User: What chemical problem does this site on the bacterial small ribosomal subunit protein uS17 pose for a binder?

Expert: Its strands and loops are rich in lysine and arginine, interspersed with nonpolar and acidic side chains, so a binder must accommodate charge and greasy surface together. All structures and effects discussed here are computed, not measured.

User: The target sequence is: MVEVTMKPESNRKQKTGKVISNKMEKTVVVAVKNIERDPNYGKVITRQKKYYAHTDEKKEIGDEVTIVETRPLSKTKRWRVVANA

The starting design, a helical minibinder of 94 residues, is: SEEERRIRAAALQMIDELLAFLRRAGEGKDRIRREDVDAAIDRIFNRIVAENARAGLNPVDSPLFMDFVIELQDLADARDLKGIRALREKYRNQ

Modelled complex:
């Protein structure tokens, strides 16, 4: 019998986007292209939203990064860059 | 500084254009879809950033500008027109 251990990371939203600014301390601005499909064969809807994401590693403009939703680090910073191997 | 003044002007331009878009859409008697608001924000953002880049200014590097953009996105997601107008007044007084 497996111990009841909640895996909240599987419930966190992830987004993939491109770094458009790296001039802020420990923070990148990420532009995320969101593609949604209307369930009735509707148009593909493309949105590009901007997010602050915390990063411990230096990122360069144009880098493709994955960000994960976290508890709010500040009023506008609720994401962090996932460290990939 | 001159850079800060131009950055603030860019933010005000963005919100003024979005508010004008929202006003015209309401006059058309169609429901304003979230997709249309998001598309308008994207279009205005990209154009303003490109225009300022030609003048040697990078608004995306400025917390003054990007805090505004992210707040605007959140307000638009909530369809909070009152909040959007309040955000404009906040930036106009600086």
């Amino acid at each position: 019998m497996v111990e009841v251990t909640m895996k909240p990371e599987s419930n966190r939203k992830q987004k993939t986007g491109k770094v458009i600014s790296n001039k802020m301390e420990k923070t990148v601005v990420v532009a995320v292209k969101n593609i949604e499909r209307d369930p009735n064969y509707g148009k593909v809807i493309t949105r590009q939203k901007k997010y602050y994401a915390h990063t411990d590693e230096k990122k360069e403009i144009g880098d493709e990064v994955t960000i994960v939703e976290t508890r709010p680090l500040s009023k506008t910073k609720r994401w962090r860059v996932v460290a990939n191997a | 500084s001159e850079e800060e003044r131009r950055i603030r002007a860019a933010a005000l331009q963005m919100i003024d254009e979005l508010l004008a878009f929202l006003r015209r859409a309401g006059e058309g008697k169609d429901r304003i879809r979230r997709e249309d608001v998001d598309a308008a924000i994207d279009r205005i953002f990209n154009r303003i950033v490109a225009e300022n880049a030609r003048a040697g200014l990078n608004p995306v590097d400025s917390p003054l500008f990007m805090d505004f953009v992210i707040e605007l996105q959140d307000l638009a997601d909530a369809r909070d027109l009152k909040g959007i107008r309040a955000l404009r007044e906040k930036y106009r007084n600086q």

Does E35L/D38F/Q73E raise, lower or preserve binding?

Expert: It raises predicted binding and becomes the baseline. On binder helix 2, Leu35 extends its packing from target Ile45 to Glu36 and Asp38, while Phe38 rests against target Arg47 without the former salt bridge. On helix 3, Glu73 keeps a hydrogen bond to the backbone of target Lys50 and adds a salt bridge to its side chain. Any of these could contribute.

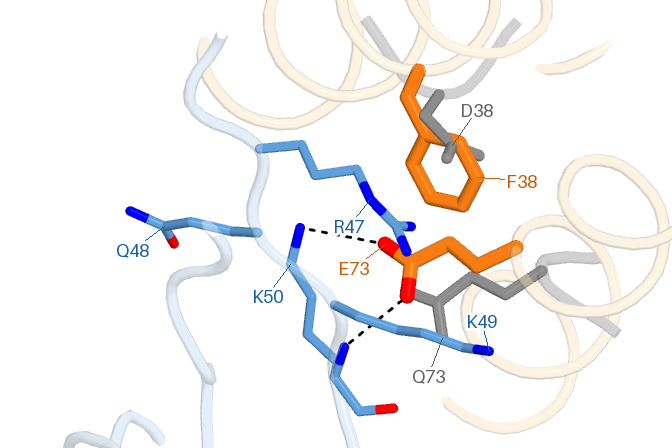
Q73E and D38F beside target Arg47, Gln48, Lys49 and Lys50, with old side chains gray, new ones orange and target residues blue. Dashes in these pictures mark polar contacts in a single prediction; a bond that most other predictions lack is treated as absent in the text.

User: Does R31S/R88L make it a weaker binder?

Expert: No, it is predicted to be stronger, and both edits join the baseline. Neither position, in a loop and helix 4 respectively, touches the target steadily before or after, so contacts don't explain the gain.

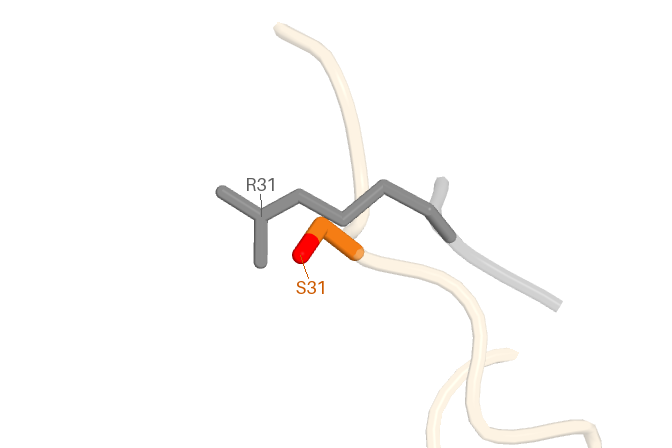
R31S, with no target residue near enough to draw.

User: Should I expect F38D/E73Q to change binding?

Expert: Expect it to stay about the same, so the baseline stands. Binder Asp38 pairs with target Lys49 but sits near the like-charged Glu36. Gln73 loses the Lys50 salt bridge and keeps the backbone bond. Since undoing these two edits costs little, Leu35 may account for the first gain.

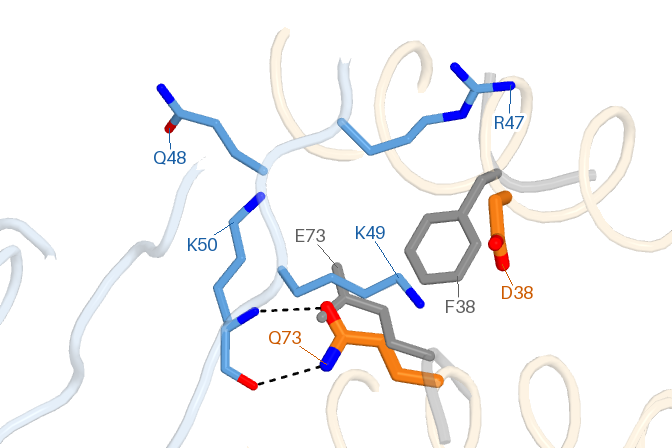
E73Q and F38D beside target Arg47, Gln48, Lys49 and Lys50.

User: Is R33Q/I70H/E73R likely to hurt the interaction?

Expert: Yes, severely in the prediction, which finds no reliable docking. In the baseline, binder Arg33 contacts target Asp38 and Tyr41, and Ile70 nestles against target Lys50, Tyr51, Tyr52 and Thr76. Histidine is more polar, and Arg73 would face lysines, but the causes can't be separated.

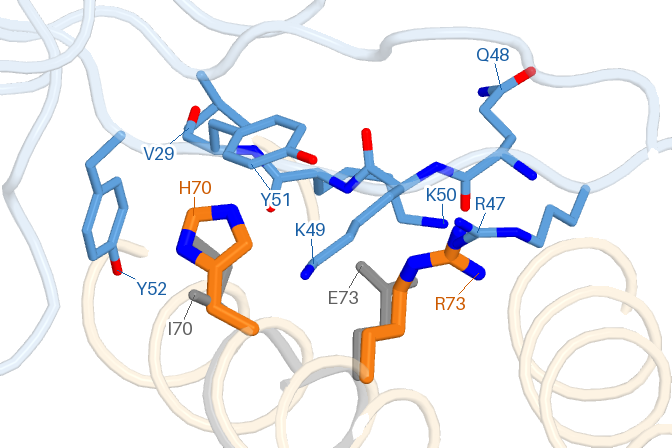
E73R and I70H laid onto the baseline's pose, near target Lys49, Lys50, Tyr51 and Tyr52.

User: After R34G/D42W, how well does it bind?

Expert: Less well, by prediction. Gly34 forfeits a salt bridge with target Glu36. Trp42 lies against target Thr46 and Gln48, but gives up aspartate's bond to the Gln48 backbone and its salt bridge with Lys50. Bulk may be a poor substitute for those polar links.

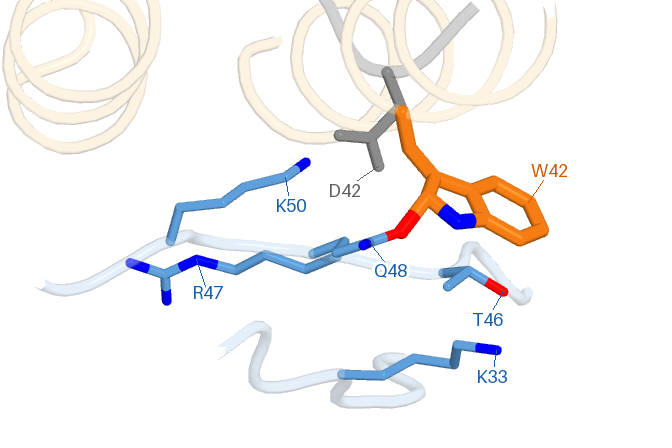
D42W beside target Thr46, Arg47, Gln48 and Lys50.

User: Which way does S62V/M66L move binding?

Expert: It lowers predicted binding. Val62 loses serine's faint touch on target Met24, while Leu66 keeps methionine's contacts with target Lys50 and Tyr52 and adds Val29. However, binder Val60 and Asp67 lose backbone hydrogen bonds, suggesting that branched side chains here disturb their neighbours.

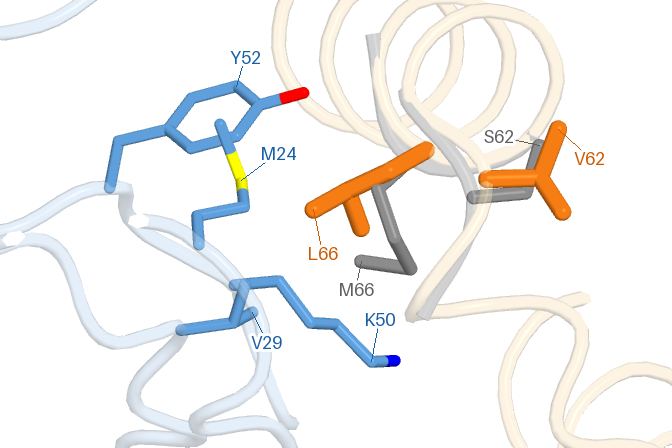
M66L and S62V beside target Met24, Val29, Lys50 and Tyr52.

User: Does R34E/F45L/E73F weaken the binder?

Expert: Yes, it is predicted to be far weaker, and the model cannot place it with confidence. Glu34 would put an acid near target Glu36, Leu45 shrinks a side chain lying against target Lys50, and Phe73 cannot bond to that lysine. Each is a plausible cause.

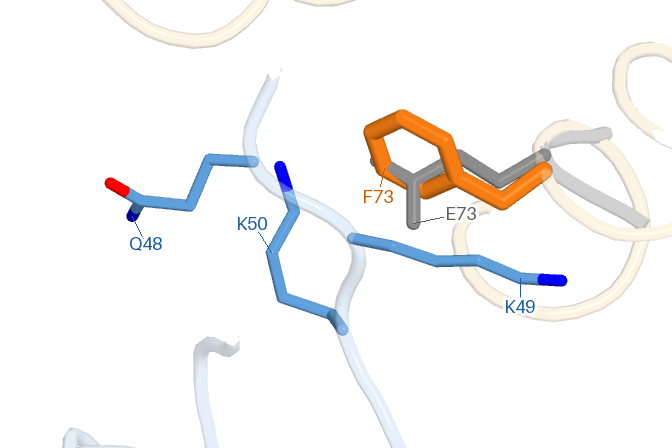
E73F laid onto the baseline's pose, near target Gln48, Lys49 and Lys50.

User: Should E71Y/E73Y leave binding intact?

Expert: No, expect a large change for the worse. Tyr71 loses a marginal contact with target Thr76. Tyr73 packs along target Gln48, Lys49 and Lys50 and forms hydrogen bonds, but lacks glutamate's bond to the Lys50 backbone. Removing two acids beside a basic surface may also cost.

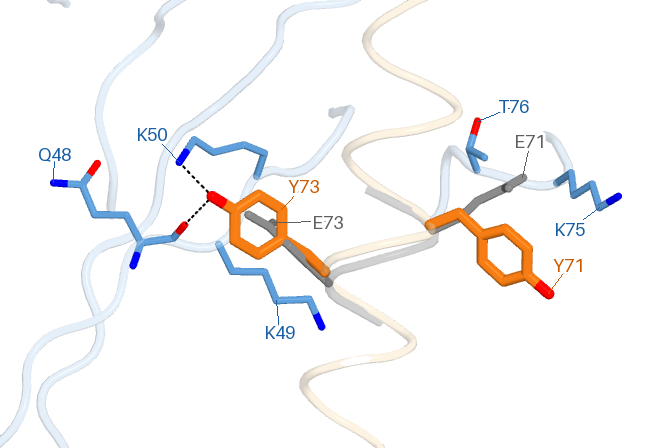
E73Y and E71Y with target Gln48, Lys49, Lys50, Lys75 and Thr76.

User: Would D42S/P63F/E73D harm the interaction?

Expert: Yes, the predicted harm is large, with no dependable bound arrangement. Ser42 drops the charge that paired with target Lys50, Phe63 replaces a compact proline against target Met24, and Asp73 has less reach than glutamate. Which matters most is unresolved.

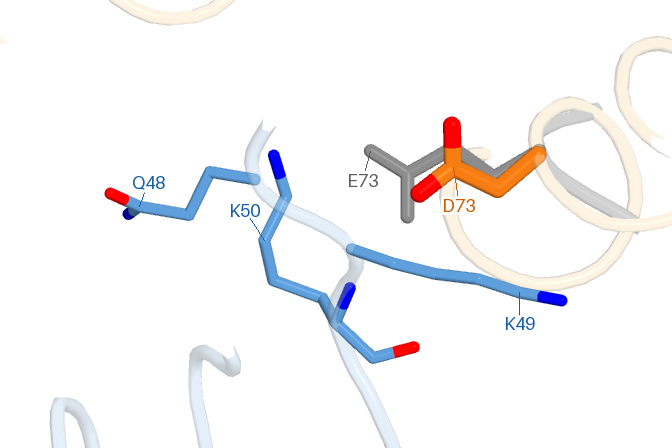
E73D laid onto the baseline's pose, near target Gln48, Lys49 and Lys50.

User: How well does it bind with L35E/F38D/I70F?

Expert: Much less well, the model predicts. Glu35 and Asp38 form salt bridges with target Lys43 and Arg47, but position 35 packs less widely. Phe70 keeps target Lys50 and Tyr52 while losing Tyr51 and Thr76, and binder Asp67 loses its hydrogen bonds to Tyr52. The ring may fit poorly.

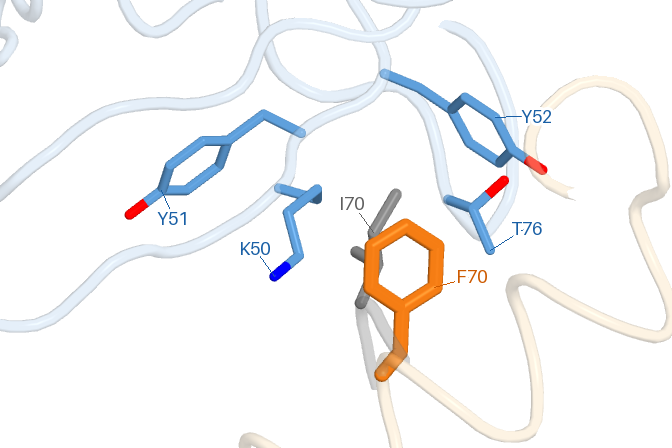
I70F beside target Lys50, Tyr51, Tyr52 and Thr76.

User: Does F38M/D61L raise, lower or preserve binding?

Expert: It lowers computed binding. Met38 rests against target Arg47 as phenylalanine does. In the binder's loop, Leu61 loses aspartate's hydrogen bond to target Ser21 and its contact with Lys23, the likelier source of the drop.

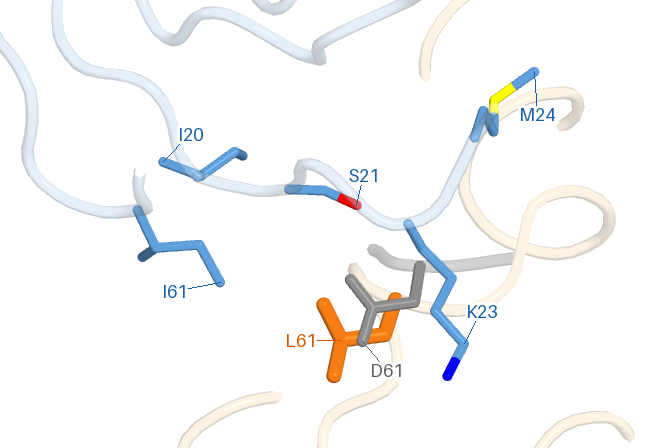
D61L beside target Ile20, Ser21, Lys23 and Met24.

User: Is the F38L/I70R/D77S variant a weaker binder?

Expert: Yes, far weaker in the prediction. Leu38 still meets target Arg47. Arg70 bonds to the target's Lys50 backbone, but of isoleucine's packing partners retains only Tyr52. Ser77 abandons salt bridges with target Arg47 and Lys49, so both packing and charge pairing suffer.

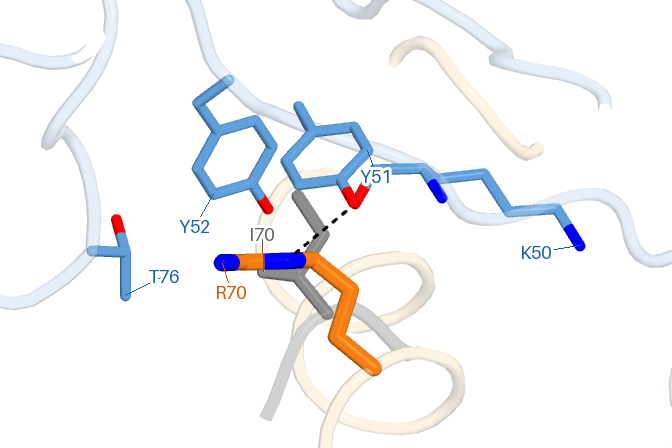
I70R beside target Lys50, Tyr51, Tyr52 and Thr76.

User: Should I expect I70D/E71D to alter binding?

Expert: Yes, expect it to get much worse. Neither aspartate holds a target contact, so Ile70's packing vanishes, and binder Val60 and Asp67 lose backbone bonds. A short, charged side chain seems unsuited to covering the target's tyrosines.

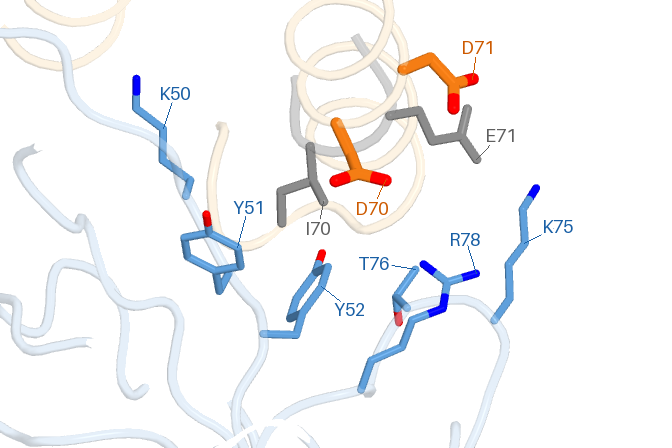
I70D and E71D with target Lys50, Tyr51, Tyr52, Lys75 and Thr76.

User: Is A11L/F38L likely to hurt?

Expert: No, it is predicted to help, and becomes the baseline. Leu38 packs against target Glu36 as well as Arg47, where phenylalanine meets only the arginine. Position 11 in helix 1 makes no steady target contact either way, though it could contribute indirectly.

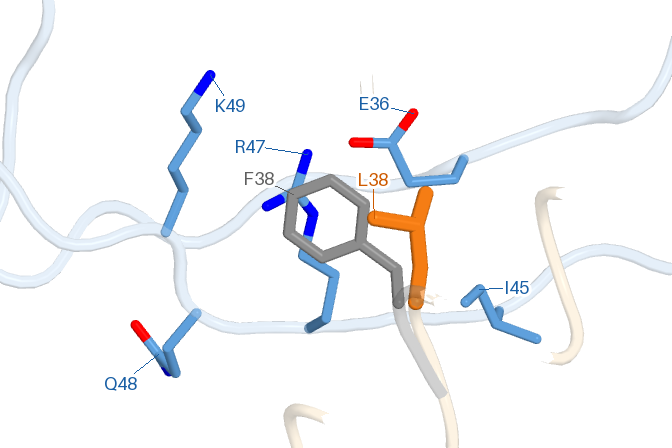
F38L beside target Glu36, Ile45, Arg47 and Lys49.

User: After F45Y/V69E, how does it bind?

Expert: Far less well, by prediction. Tyr45 keeps its contact with target Lys50. Glu69 pairs with that lysine, which valine only grazes, and bonds to target Tyr52. Yet binder Asp42 loses its bond to the Gln48 backbone and Val60 leaves target Ile20. Burying new polar groups may cost more than it returns.

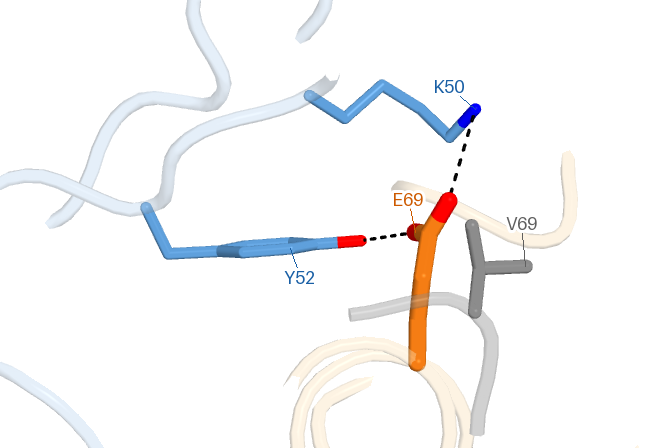
V69E beside target Lys50 and Tyr52.

User: What does R34D/K90R do to binding?

Expert: It roughly preserves predicted binding, and the baseline stays. Asp34 loses both the attraction to target Glu36 and the repulsion from Arg47, which may cancel. Arg90, like the lysine before it, sits near the like-charged target Lys75.

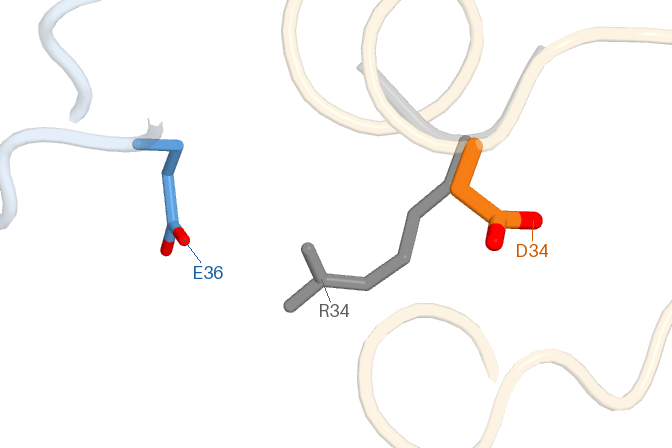
R34D beside target Glu36.

User: Does Q13E/L38Y/S62D make binding weaker?

Expert: Yes, it is predicted to be weaker. Tyr38 gains a hydrogen bond to target Arg47 but loses leucine's packing against Glu36, possibly a poor trade. Position 13 stays clear of the target, and position 62 still just brushes target Met24.

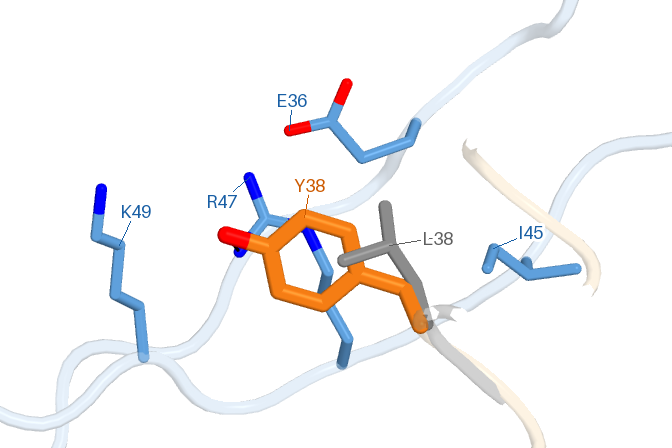
L38Y beside target Glu36, Ile45, Arg47 and Lys49.

User: Should R33L/E71Q leave binding intact?

Expert: Yes, expect little change, so the baseline is kept. Leu33 loses arginine's contact with target Tyr41 and only skims target Asp38. Gln71 swaps a salt bridge with target Lys75 for packing against Thr76. Both positions appear tolerant.

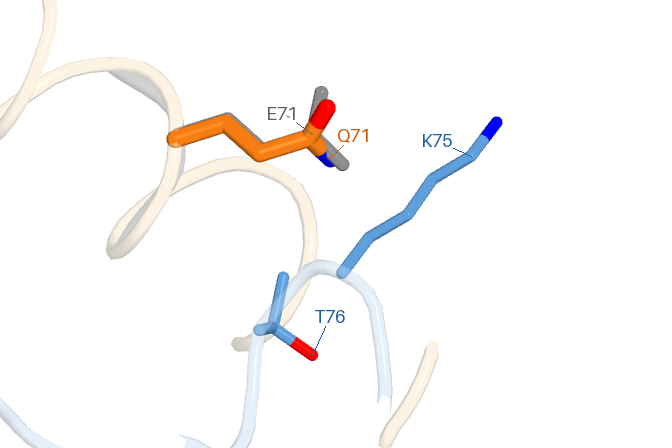
E71Q beside target Lys75 and Thr76.

User: Which design is best overall?

Expert: The baseline carrying A11L/R31S/E35L/D38L/Q73E/R88L, which has a confidently modelled interface and far better predicted binding than the start.

Its sequence is: SEEERRIRAALLQMIDELLAFLRRAGEGKDSIRRLDVLAAIDRIFNRIVAENARAGLNPVDSPLFMDFVIELEDLADARDLKGIRALLEKYRNQ

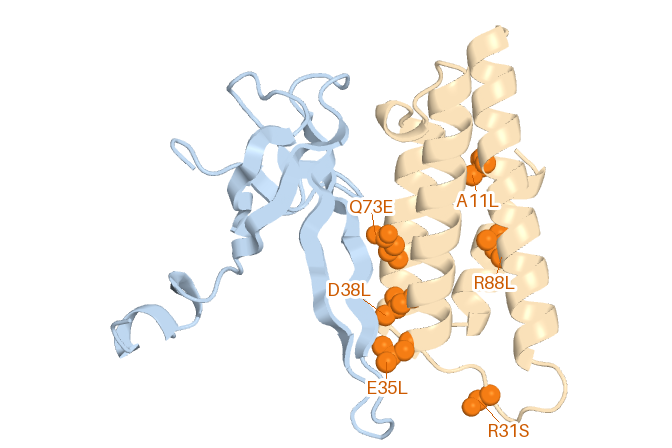
The whole final complex, with the target pale blue, the binder pale orange and side chains that differ from the start as orange spheres.

User: What does this target want from a binder?

Expert: The predictions favor nonpolar packing surrounded by well-placed acids, although edits always come in groups, so individual preferences are inferences. On binder helix 3, they favor Ile70 and Met66 against target Lys50 and Tyr52, with Asp67 bonding to that tyrosine. On helix 2, they favor leucines at 35 and 38 over the target's Glu36, Ile45 and Arg47, and Phe45 against Lys50.

For polar anchors, they favor binder Asp61 at target Ser21, Asp42 at the Gln48 backbone, glutamate or glutamine at 73 for the Lys50 backbone, and Asp74 and Asp77 facing Lys49. Binder positions 33, 34, 71 and 90 look more forgiving.

They disfavor charged or aromatic replacements for Ile70, a ring or positive charge at 73, and extra polar groups around 45 and 69. New salt bridges do not appear to repay the loss of existing packing and backbone hydrogen bonds.